# Antibody Fv variants against a Leptotrichiaceae DUF370 protein

The target is a DUF370 domain-containing protein from Leptotrichiaceae.

Target sequence: MYIYIENNNFIPLKDIILIIEHSDFVKDKKNRDYLNKYRKKIIDLSRKEPRTIIMTNEFIYISSYTNRALKMRAEEMENLKNL

Starting Fv, with the heavy and light chains each numbered sequentially: VH: DVKLVESGGGLVKLGGSLKLSCAASGFTFSDYIMSWVRQTPEKRLELVATIISNHHRLYHPDTMKGRFTISRDNAKNTLYLQMSSLKSEDTALYYCARDDEDSEYALAYWGQGTTLTVSS VL: DVVMTQTPLSLPVSLGDPASISCRSSQSVVDYLGDINLHWYLQKPGQSPKLLIYKVSNRASGVPDKFSGSGSGTDFTLKISRVEAEDQGVYFCSQGSPVYSTFGGGTKLEIK

A model of the two together, with the target as the first chain:
């Protein structure tokens, strides 16, 4: 089970700690401070506005896909495996 | 001292294949995101690919997808670029590059480059 | 893609004079924390590019304070307060991203 993000990258669902909307997360100063502290672990894949933050055991990904779009992409790819 | 040394360039026919290497030293190689950047004969700089790990490879969209594979061997401190289906527009000087510790995707360290020439 | 447009393409300068190079992005280059990942590189003749300025205005290690960067929005400037022979080369601006980094076309600075 994977989610599919920009540039043909995929993240195993088992590795995901948290998926949250970027705008909601960065409203809080403590959350901005956390991102700033861990910049070297952040992989910014957003080509447009950042929409979703995906936290994993190893890296933090920034995507322009919405949370809903990421869920739909994961479901579509799982259905293709069952064909 | 950070040192990056590219090799494997040469003359290749249209549609051919070539593998570039970059030997890294002077830093903990596995801790860093690595990139390939090429400089065209017109002196334009273009990001080719970036690698976080062999499971997280990032390619410049629309130009190199499907023809190039970036990889790394952390035990050998070596970055690779496997290129196939080569086109004349792939003729360039290919640099291995590493980011700056204090900034996001500012390429602080560059090798001397290795030249790929694609001929008909 | 974010297009980075540099002006001028060629910049002849008298020894000791100031120089100014402009870089314009086709869209905002602000990142996920509100930082501007706009960088400048110098490629001296026969050498690989070298990082000069990162994040608009921060000098890279070992870069003299005669180099300064500024800008906001989509318009950015590199200034050299007093040009010397070792400053000759091609200056590139760049917006930084793991897959979407793009570079300006370059500005060739020469002593006339």
């Amino acid at each position: 089970m994977y989610i599919y993000i920009e540039n043909n990258n995929f993240i195993p669902l088992k590795d995901i700690i948290l998926i949250i909307e970027h705008s909601d997360f960065v409203k809080d100063k403590k959350n901005r401070d956390y991102l700033n502290k861990y910049r070297k672990k952040i992989i910014d894949l957003s080509r447009k506005e950042p929409r979703t933050i995906i936290m994993t055991n190893e890296f933090i990904y920034i995507s322009s896909y919405t949370n809903r779009a990421l869920k739909m992409r994961a479901e579509e790819m799982e259905n293709l495996k069952n064909l | 001292d950070v040192k990056l040394v590219e090799s494997g360039g040469g003359l290749v026919k249209l549609g051919g294949s070539l593998k570039l290497s970059c030997a890294a030293s002077g830093f903990t190689f596995s801790d860093y995101i690595m990139s390939w950047v090429r400089q065209t004969p017109e002196k334009r700089l273009e990001l080719v690919a970036t690698i976080i790990s062999n499971h997280h490879r990032l390619y410049h969209p629309d130009t190199m997808k499907g023809r190039f594979t970036i990889s790394r061997d952390n035990a050998k401190n070596t970055l690779y670029l496997q290129m196939s289906s080569l086109k004349s527009e792939d003729t360039a000087l290919y640099y291995c590059a590493r980011d700056d510790e204090d900034s996001e995707y500012a390429l602080a360290y560059w090798g001397q480059g290795t030249t790929l020439t694609v001929s008909s | 893609d974010v297009v980075m447009t540099q002006t001028p393409l060629s910049l002849p300068v008298s020894l000791g004079d100031p120089a100014s190079i402009s870089c314009r992005s086709s869209q905002s280059v602000v990142d996920y924390l509100g930082d501007i990942n706009l960088h400048w590189y110098l490629q001296k003749p026969g050498q690989s590019p070298k990082l000069l300025i990162y994040k608009v205005s921060n000098r890279a290690s070992g870069v003299p304070d005669k180099f300064s960067g500024s800008g906001s929005g989509t318009d950015f400037t590199l200034k050299i307060s007093r040009v010397e022979a070792e400053d000759q080369g091609v200056y590139f601006c760049s917006q930084g991203s793991p897959v979407y980094s793009t570079f300006g076309g370059g500005t060739k600075l020469e002593i006339k």

All structures and outcomes here are computed rather than measured, and real binding may differ.

## CDR-L3 and CDR-H3

Round 1 combines heavy F29L, light V30A and light V99P, and the predicted effect on affinity is beneficial. In CDR-L3, light V99 rests against target N7, whereas the proline lies against target L45, a nonpolar partner suited to its ring. Light A30 gains a marginal contact with target K48, and heavy position 29 stays off the interface. Nearby, heavy L58 gains contact with target I43. No single mutation can be credited, and all three pass into the reference, the best design so far.

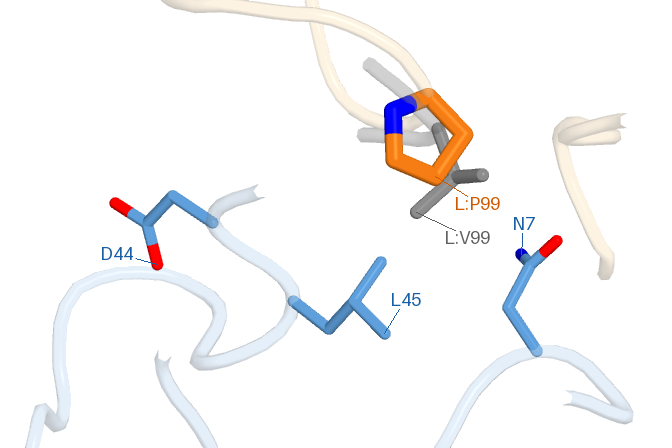
Light V99P beside target N7, D44 and L45, with the old side chain in gray, the new one in orange and target residues in blue. Only one of the repeated predictions is pictured each time, with dashes for its possible hydrogen bonds; the text follows the consensus of the predictions, so the two can differ.

Round 2 introduces heavy Y59T, E104G and Y105F, and the variant is predicted to be a far worse binder than the reference. In CDR-H3, glycine removes the salt bridge from heavy E104 to target R39, and phenylalanine lacks the hydroxyl through which heavy Y105 bonds to the backbone of target I42. Heavy position 59 loses its backbone hydrogen bond to target N7, and CDR-H3 also releases target K40. The combined loss of polar contacts probably explains the decline, and the reference stands.

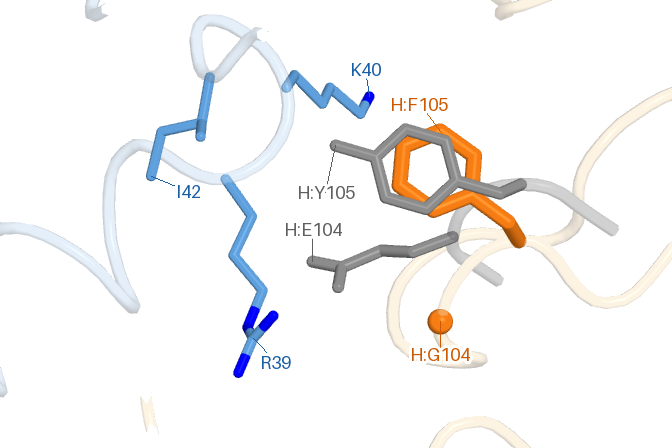
Heavy E104G and Y105F with target R39, K40 and I42.

## CDR-L1 and CDR-L3

With light Y32K and Q95Y in round 3, the Fv is expected to bind much less tightly. In the reference, light Y32 lies against target I42, D44 and I62 and hydrogen-bonds to target H22 and R39, while light Q95 bonds to target K48. The variant cannot be placed reliably, so its contacts are unknown. Exchanging an aromatic ring for a positive charge beside target R39 is one plausible cause. Neither mutation is kept.

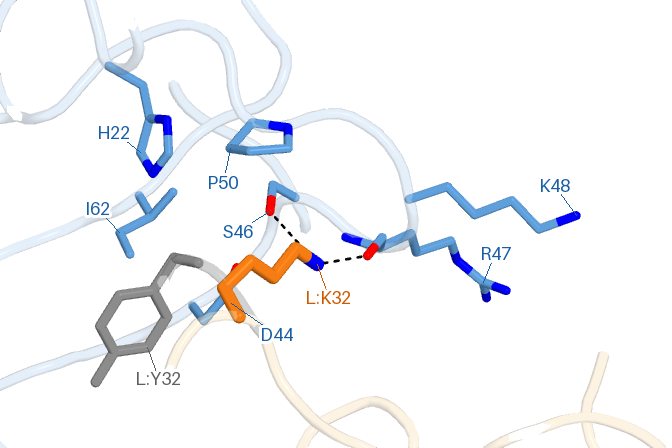
Light Y32K with target residues including H22, D44, P50 and I62.

As far as predicted binding goes, the round 4 pair of light L33W and S97Y is strongly detrimental. Light L33 fits along the target helix at R32, L35, N36 and R39, and light S97 only grazes target D44. Both replacements are much larger and might crowd these sites, but the variant has no dependable binding geometry in which to check this. The reference is unchanged.

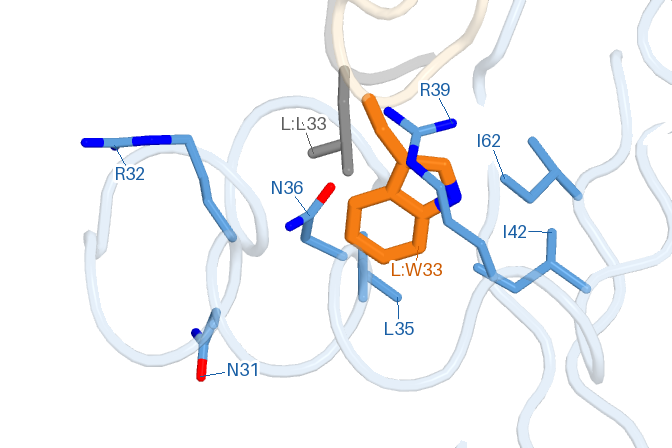
Light L33W, superposed on the earlier design's pose, with target residues including R32, L35, N36 and R39.

## CDR-H2 and CDR-L1

Round 5 makes the single mutation heavy R57P, and its computed effect on affinity is beneficial. Arginine and proline alike merely brush target N7, so direct contact does not explain the gain. The adjacent heavy H56 acquires a hydrogen bond to target N9, although CDR-H3 loses backbone bonds to target K40. Proline may hold CDR-H2 in a shape that presents heavy H56 well. This variant becomes the reference.

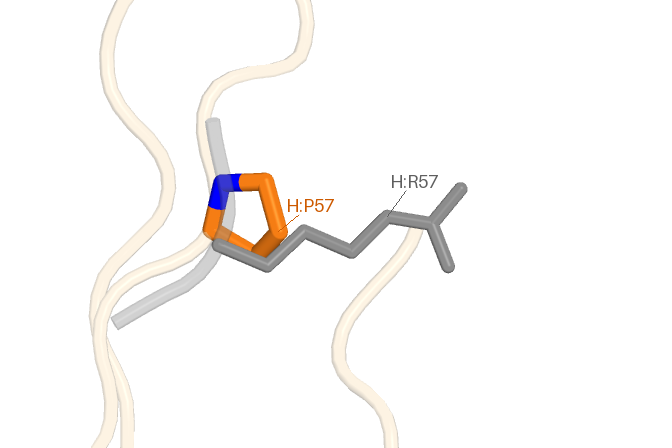
Heavy R57P, with no target residue near enough to be drawn.

Round 6 pairs heavy L58T with light Y32I, giving a variant modelled as a far worse binder than the reference. The smaller, more polar heavy T58 hardly reaches target I43, against which the leucine sits. Light I32 touches target P50 and I62 but gives up the tyrosine's hydrogen bonds to target H22 and R39 and its contact with target L35, I42 and D44. Either loss of surface could contribute, and both mutations are dropped.

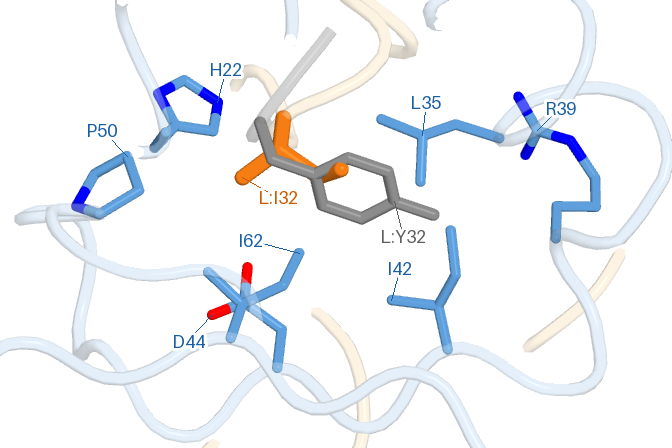
Light Y32I among target H22, L35, R39, I42, D44, P50 and I62.

With heavy N54G, light Y32S and light S97Y in round 7, predicted binding is much weaker. Light S32 keeps the backbone bond to target H22, and both it and light Y97 hydrogen-bond to target D44. However, light position 32 no longer reaches target L35, R39 or I42. Heavy position 54 remains marginal, while heavy H55 takes over from heavy H56 at target I43, F59 and Y61. The new polar bonds seem unable to offset the missing ring and the rearranged CDR-H2, and the reference stays.

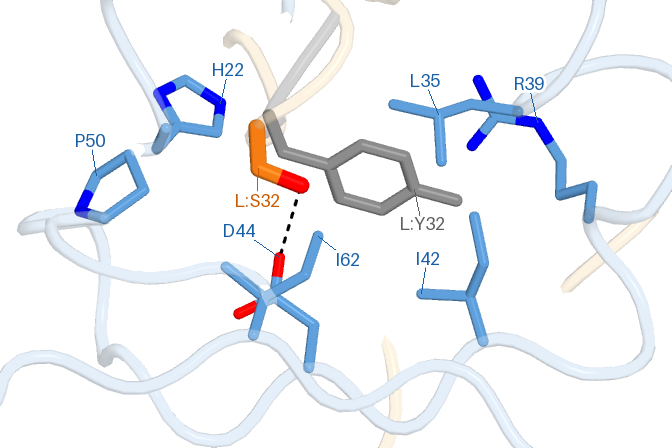
Light Y32S among target H22, L35, R39, I42, D44, P50 and I62.

For expected binding, the round 8 combination of heavy N54P and A108G is beneficial. Heavy N54 only skims target E58 and F59, whereas the proline settles against both. A rigid, nonpolar ring is a reasonable match for phenylalanine and may also steady CDR-H2. Heavy position 108 makes no lasting contact in either form, but an indirect effect through CDR-H3 cannot be excluded. Both mutations enter the reference.

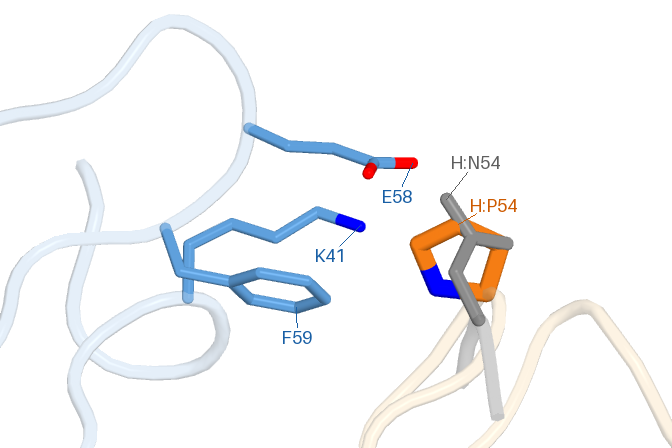
Heavy N54P with target K41, E58 and F59.

Round 9 tests light A30G alone, and the predicted effect on affinity is detrimental. The alanine's own contact with target K48 is slight, yet without it light V2, V29 and Q95 also lose their contacts with that lysine. Glycine may loosen CDR-L1 and disturb the arrangement around target K48. Gains elsewhere, including a salt bridge from heavy E104 to target R39, do not compensate, so alanine is retained.

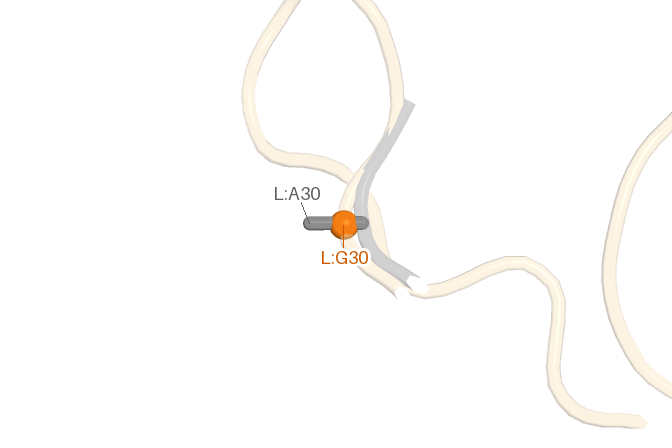
Light A30G, with no target residue within drawing range.

## Aromatic and charged contacts across both chains

In round 10, heavy H56S with light Y100P yields a variant predicted to bind far worse than the reference. Heavy H56 lies against target I43, F59 and Y61 and hydrogen-bonds to target N9 and Y61; serine preserves only the bond to N9. Light Y100 covers target L45 and R47, whereas proline scarcely reaches R47. Heavy P54 and L58 lose their packing as well. Removing an aromatic ring from each chain probably costs too much contact surface, and the pair is discarded.

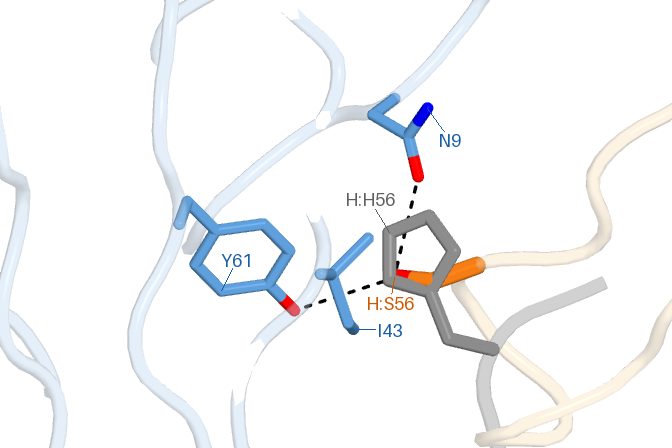
Heavy H56S with target N9, I43 and Y61, the old binder superposed on the new pose.

With heavy D99Q and light S28M in round 11, the Fv is computed to bind much less tightly. Neutral glutamine cannot maintain the salt bridge between heavy D99 and target K40. Light M28 loses the serine's faint contact with target K48, and heavy I52 and P54 part from target F59 and E58, respectively. The lost charge pair is the most direct explanation, though it is not tested alone. The reference is kept.

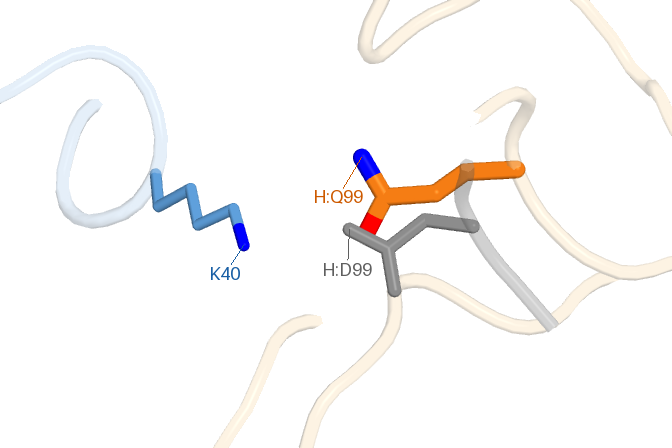
Heavy D99Q with target K40.

As far as modelled binding goes, light L33P with light S97K in round 12 is strongly detrimental. The leucine contacts target R32, L35 and N36, and the serine sits at the edge of target D44. Lysine could in principle pair with that aspartate, but no trustworthy complex emerges. Proline may distort CDR-L1, or lysine may be too long for its site. Neither mutation is carried forward.

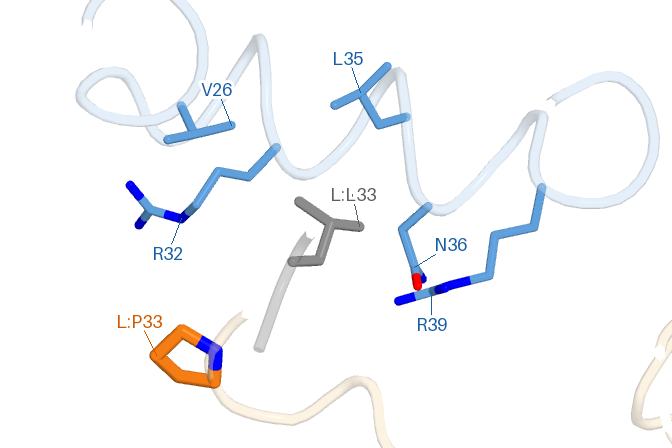
Light L33P, superposed on the earlier design's pose, with target V26, R32, L35, N36 and R39.

Round 13 brings together light A30L, S97N and Y100E, and the expected effect on affinity is strongly detrimental. Light L30 touches target K48 as faintly as alanine does, and light N97 loses the weak contact with target D44. Light E100 forfeits the tyrosine's packing against target L45 and R47 and forms no salt bridge with the arginine. CDR-H2 contacts also weaken. A complementary charge thus seems a poor substitute for the ring, although the other mutations may share the cost. The reference stands.

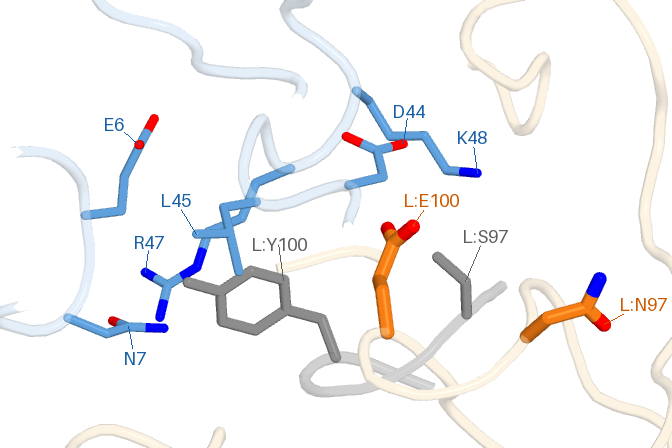
Light Y100E and S97N with target E6, N7, D44, L45, R47 and K48.

## The loops facing target F59, R39 and K40

In round 14, the heavy H55Y variant is predicted to be about as good a binder as the reference. Histidine and tyrosine each make only glancing contact with target F59, and no other contact changes. The position appears peripheral enough to accept a larger ring without profiting from it. The reference keeps its histidine.

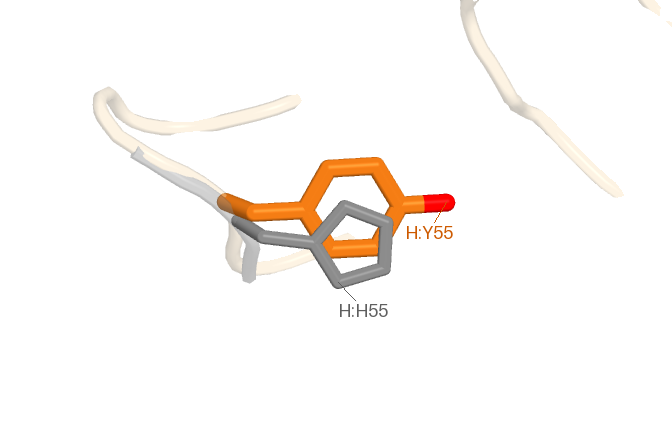
Heavy H55Y, with no target residue close enough to show.

With light Y32M in round 15, the Fv is expected to bind less tightly. Methionine retains the backbone hydrogen bond to target H22 and lies against target H22, L35, P50 and I62. It loses the hydrogen bond to target R39 and the packing against target R39, I42 and D44. Because this mutation is made alone, it suggests that hydrophobic bulk is insufficient and that the site prefers a flat ring with a polar tip. Tyrosine stays.

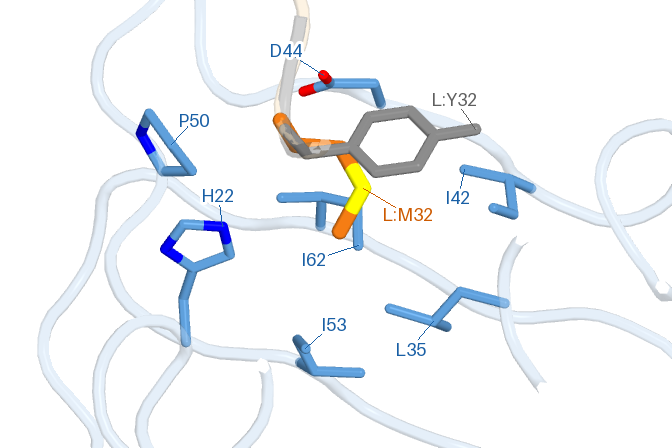
Light Y32M among target H22, L35, I42, D44, P50, I53 and I62.

For predicted binding, the round 16 set of heavy I52T, heavy P54A and light L33Y is strongly detrimental. In the reference, heavy I52 and P54 both meet target F59, and light L33 meets the target helix at R32, L35 and N36. The variant's placement is too uncertain for contacts to be assigned. Reduced nonpolar surface at target F59 and a poorer fit along the helix are both possible causes. None of these mutations is retained.

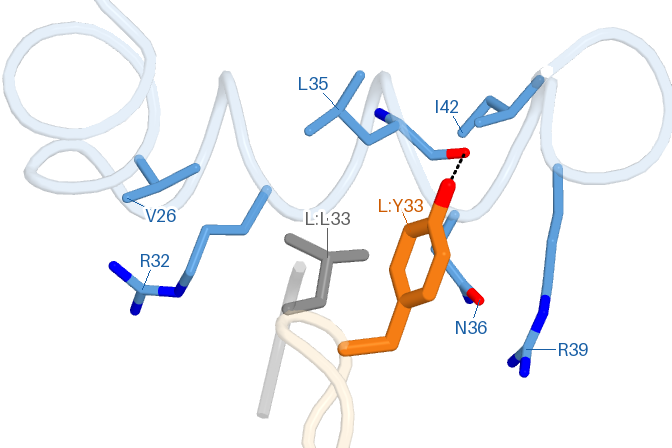
Light L33Y with target V26, R32, L35, N36, R39 and I42.

Round 17 introduces heavy S53D and light D31T, and the computed effect on affinity is strongly detrimental. Heavy S53 bonds through its backbone to target K41; the aspartate instead touches target F59 and brings a negative charge close to target E58. Light T31 loses the salt bridge to target R39, and heavy P54 loses its packing. Adding a repulsion while removing an attraction probably accounts for the result, and the reference is unchanged.

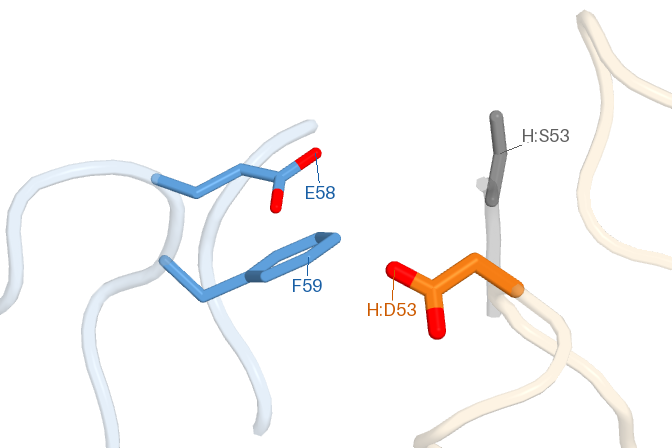
Heavy S53D with target E58 and F59, the old binder superposed on the new pose.

Round 18 combines heavy E101Y and light S28Y, and the variant is modelled as a far worse binder than the reference. Heavy E101 has no stable contact, light S28 only grazes target K48, and neither tyrosine engages the target. The salt bridge to target K40 shifts from heavy D99 to heavy D102, while heavy I52 leaves target F59 and heavy P54 leaves target E58. These shifts suggest an indirect effect but do not clearly explain its size. Both mutations are dropped.

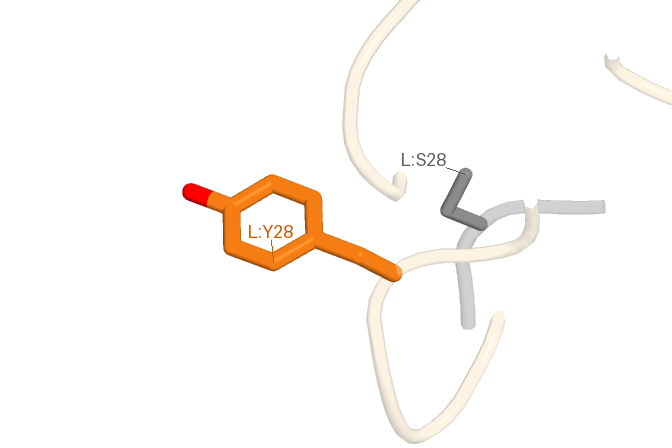
Light S28Y, with no target residue near enough to be drawn.

## The whole interface

The best design is the reference from round 8, carrying heavy F29L, N54P, R57P and A108G with light V30A and V99P. It is predicted to bind far better than the starting Fv, and its interface is modelled with confidence.

Final Fv: VH: DVKLVESGGGLVKLGGSLKLSCAASGFTLSDYIMSWVRQTPEKRLELVATIISPHHPLYHPDTMKGRFTISRDNAKNTLYLQMSSLKSEDTALYYCARDDEDSEYALGYWGQGTTLTVSS VL: DVVMTQTPLSLPVSLGDPASISCRSSQSVADYLGDINLHWYLQKPGQSPKLLIYKVSNRASGVPDKFSGSGSGTDFTLKISRVEAEDQGVYFCSQGSPPYSTFGGGTKLEIK

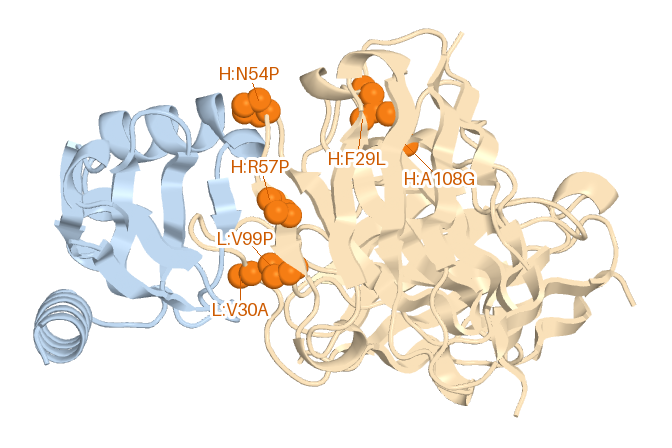
The final complex, with the target in pale blue, the binder in pale orange and side chains that differ from the start as orange spheres.

On the light chain, the predictions favor tyrosine at position 32, where it spans target R39, I42, D44 and I62, and leucine at position 33 against the target helix. Light position 30 prefers alanine to glycine, apparently to organize the contacts around target K48. Light P99 and an aromatic light Y100 cover target L45, with the tyrosine extending to target R47.

On the heavy chain, they favor nonpolar I52, P54 and L58 over target I43 and F59, together with heavy H56, whose ring both packs there and hydrogen-bonds to target N9 and Y61. Proline at heavy position 57 is the only improvement isolated by a single mutation, and it probably acts through loop shape. Acidic side chains suit the target's basic residues: light D31 and D35 at target R39, heavy D99 at target K40, and light D1 at target R47.

The predictions disfavor removing the rings of light Y32, light Y100 or heavy H56, neutralizing the acids that face target R39 and K40, and placing an acid beside target E58. They also disfavor aromatics or proline at light position 33 and larger residues at light positions 28 and 97. Most of these cautions come from combined mutations, so the firmest are those tested alone: avoid methionine in place of light Y32 and glycine in place of light A30.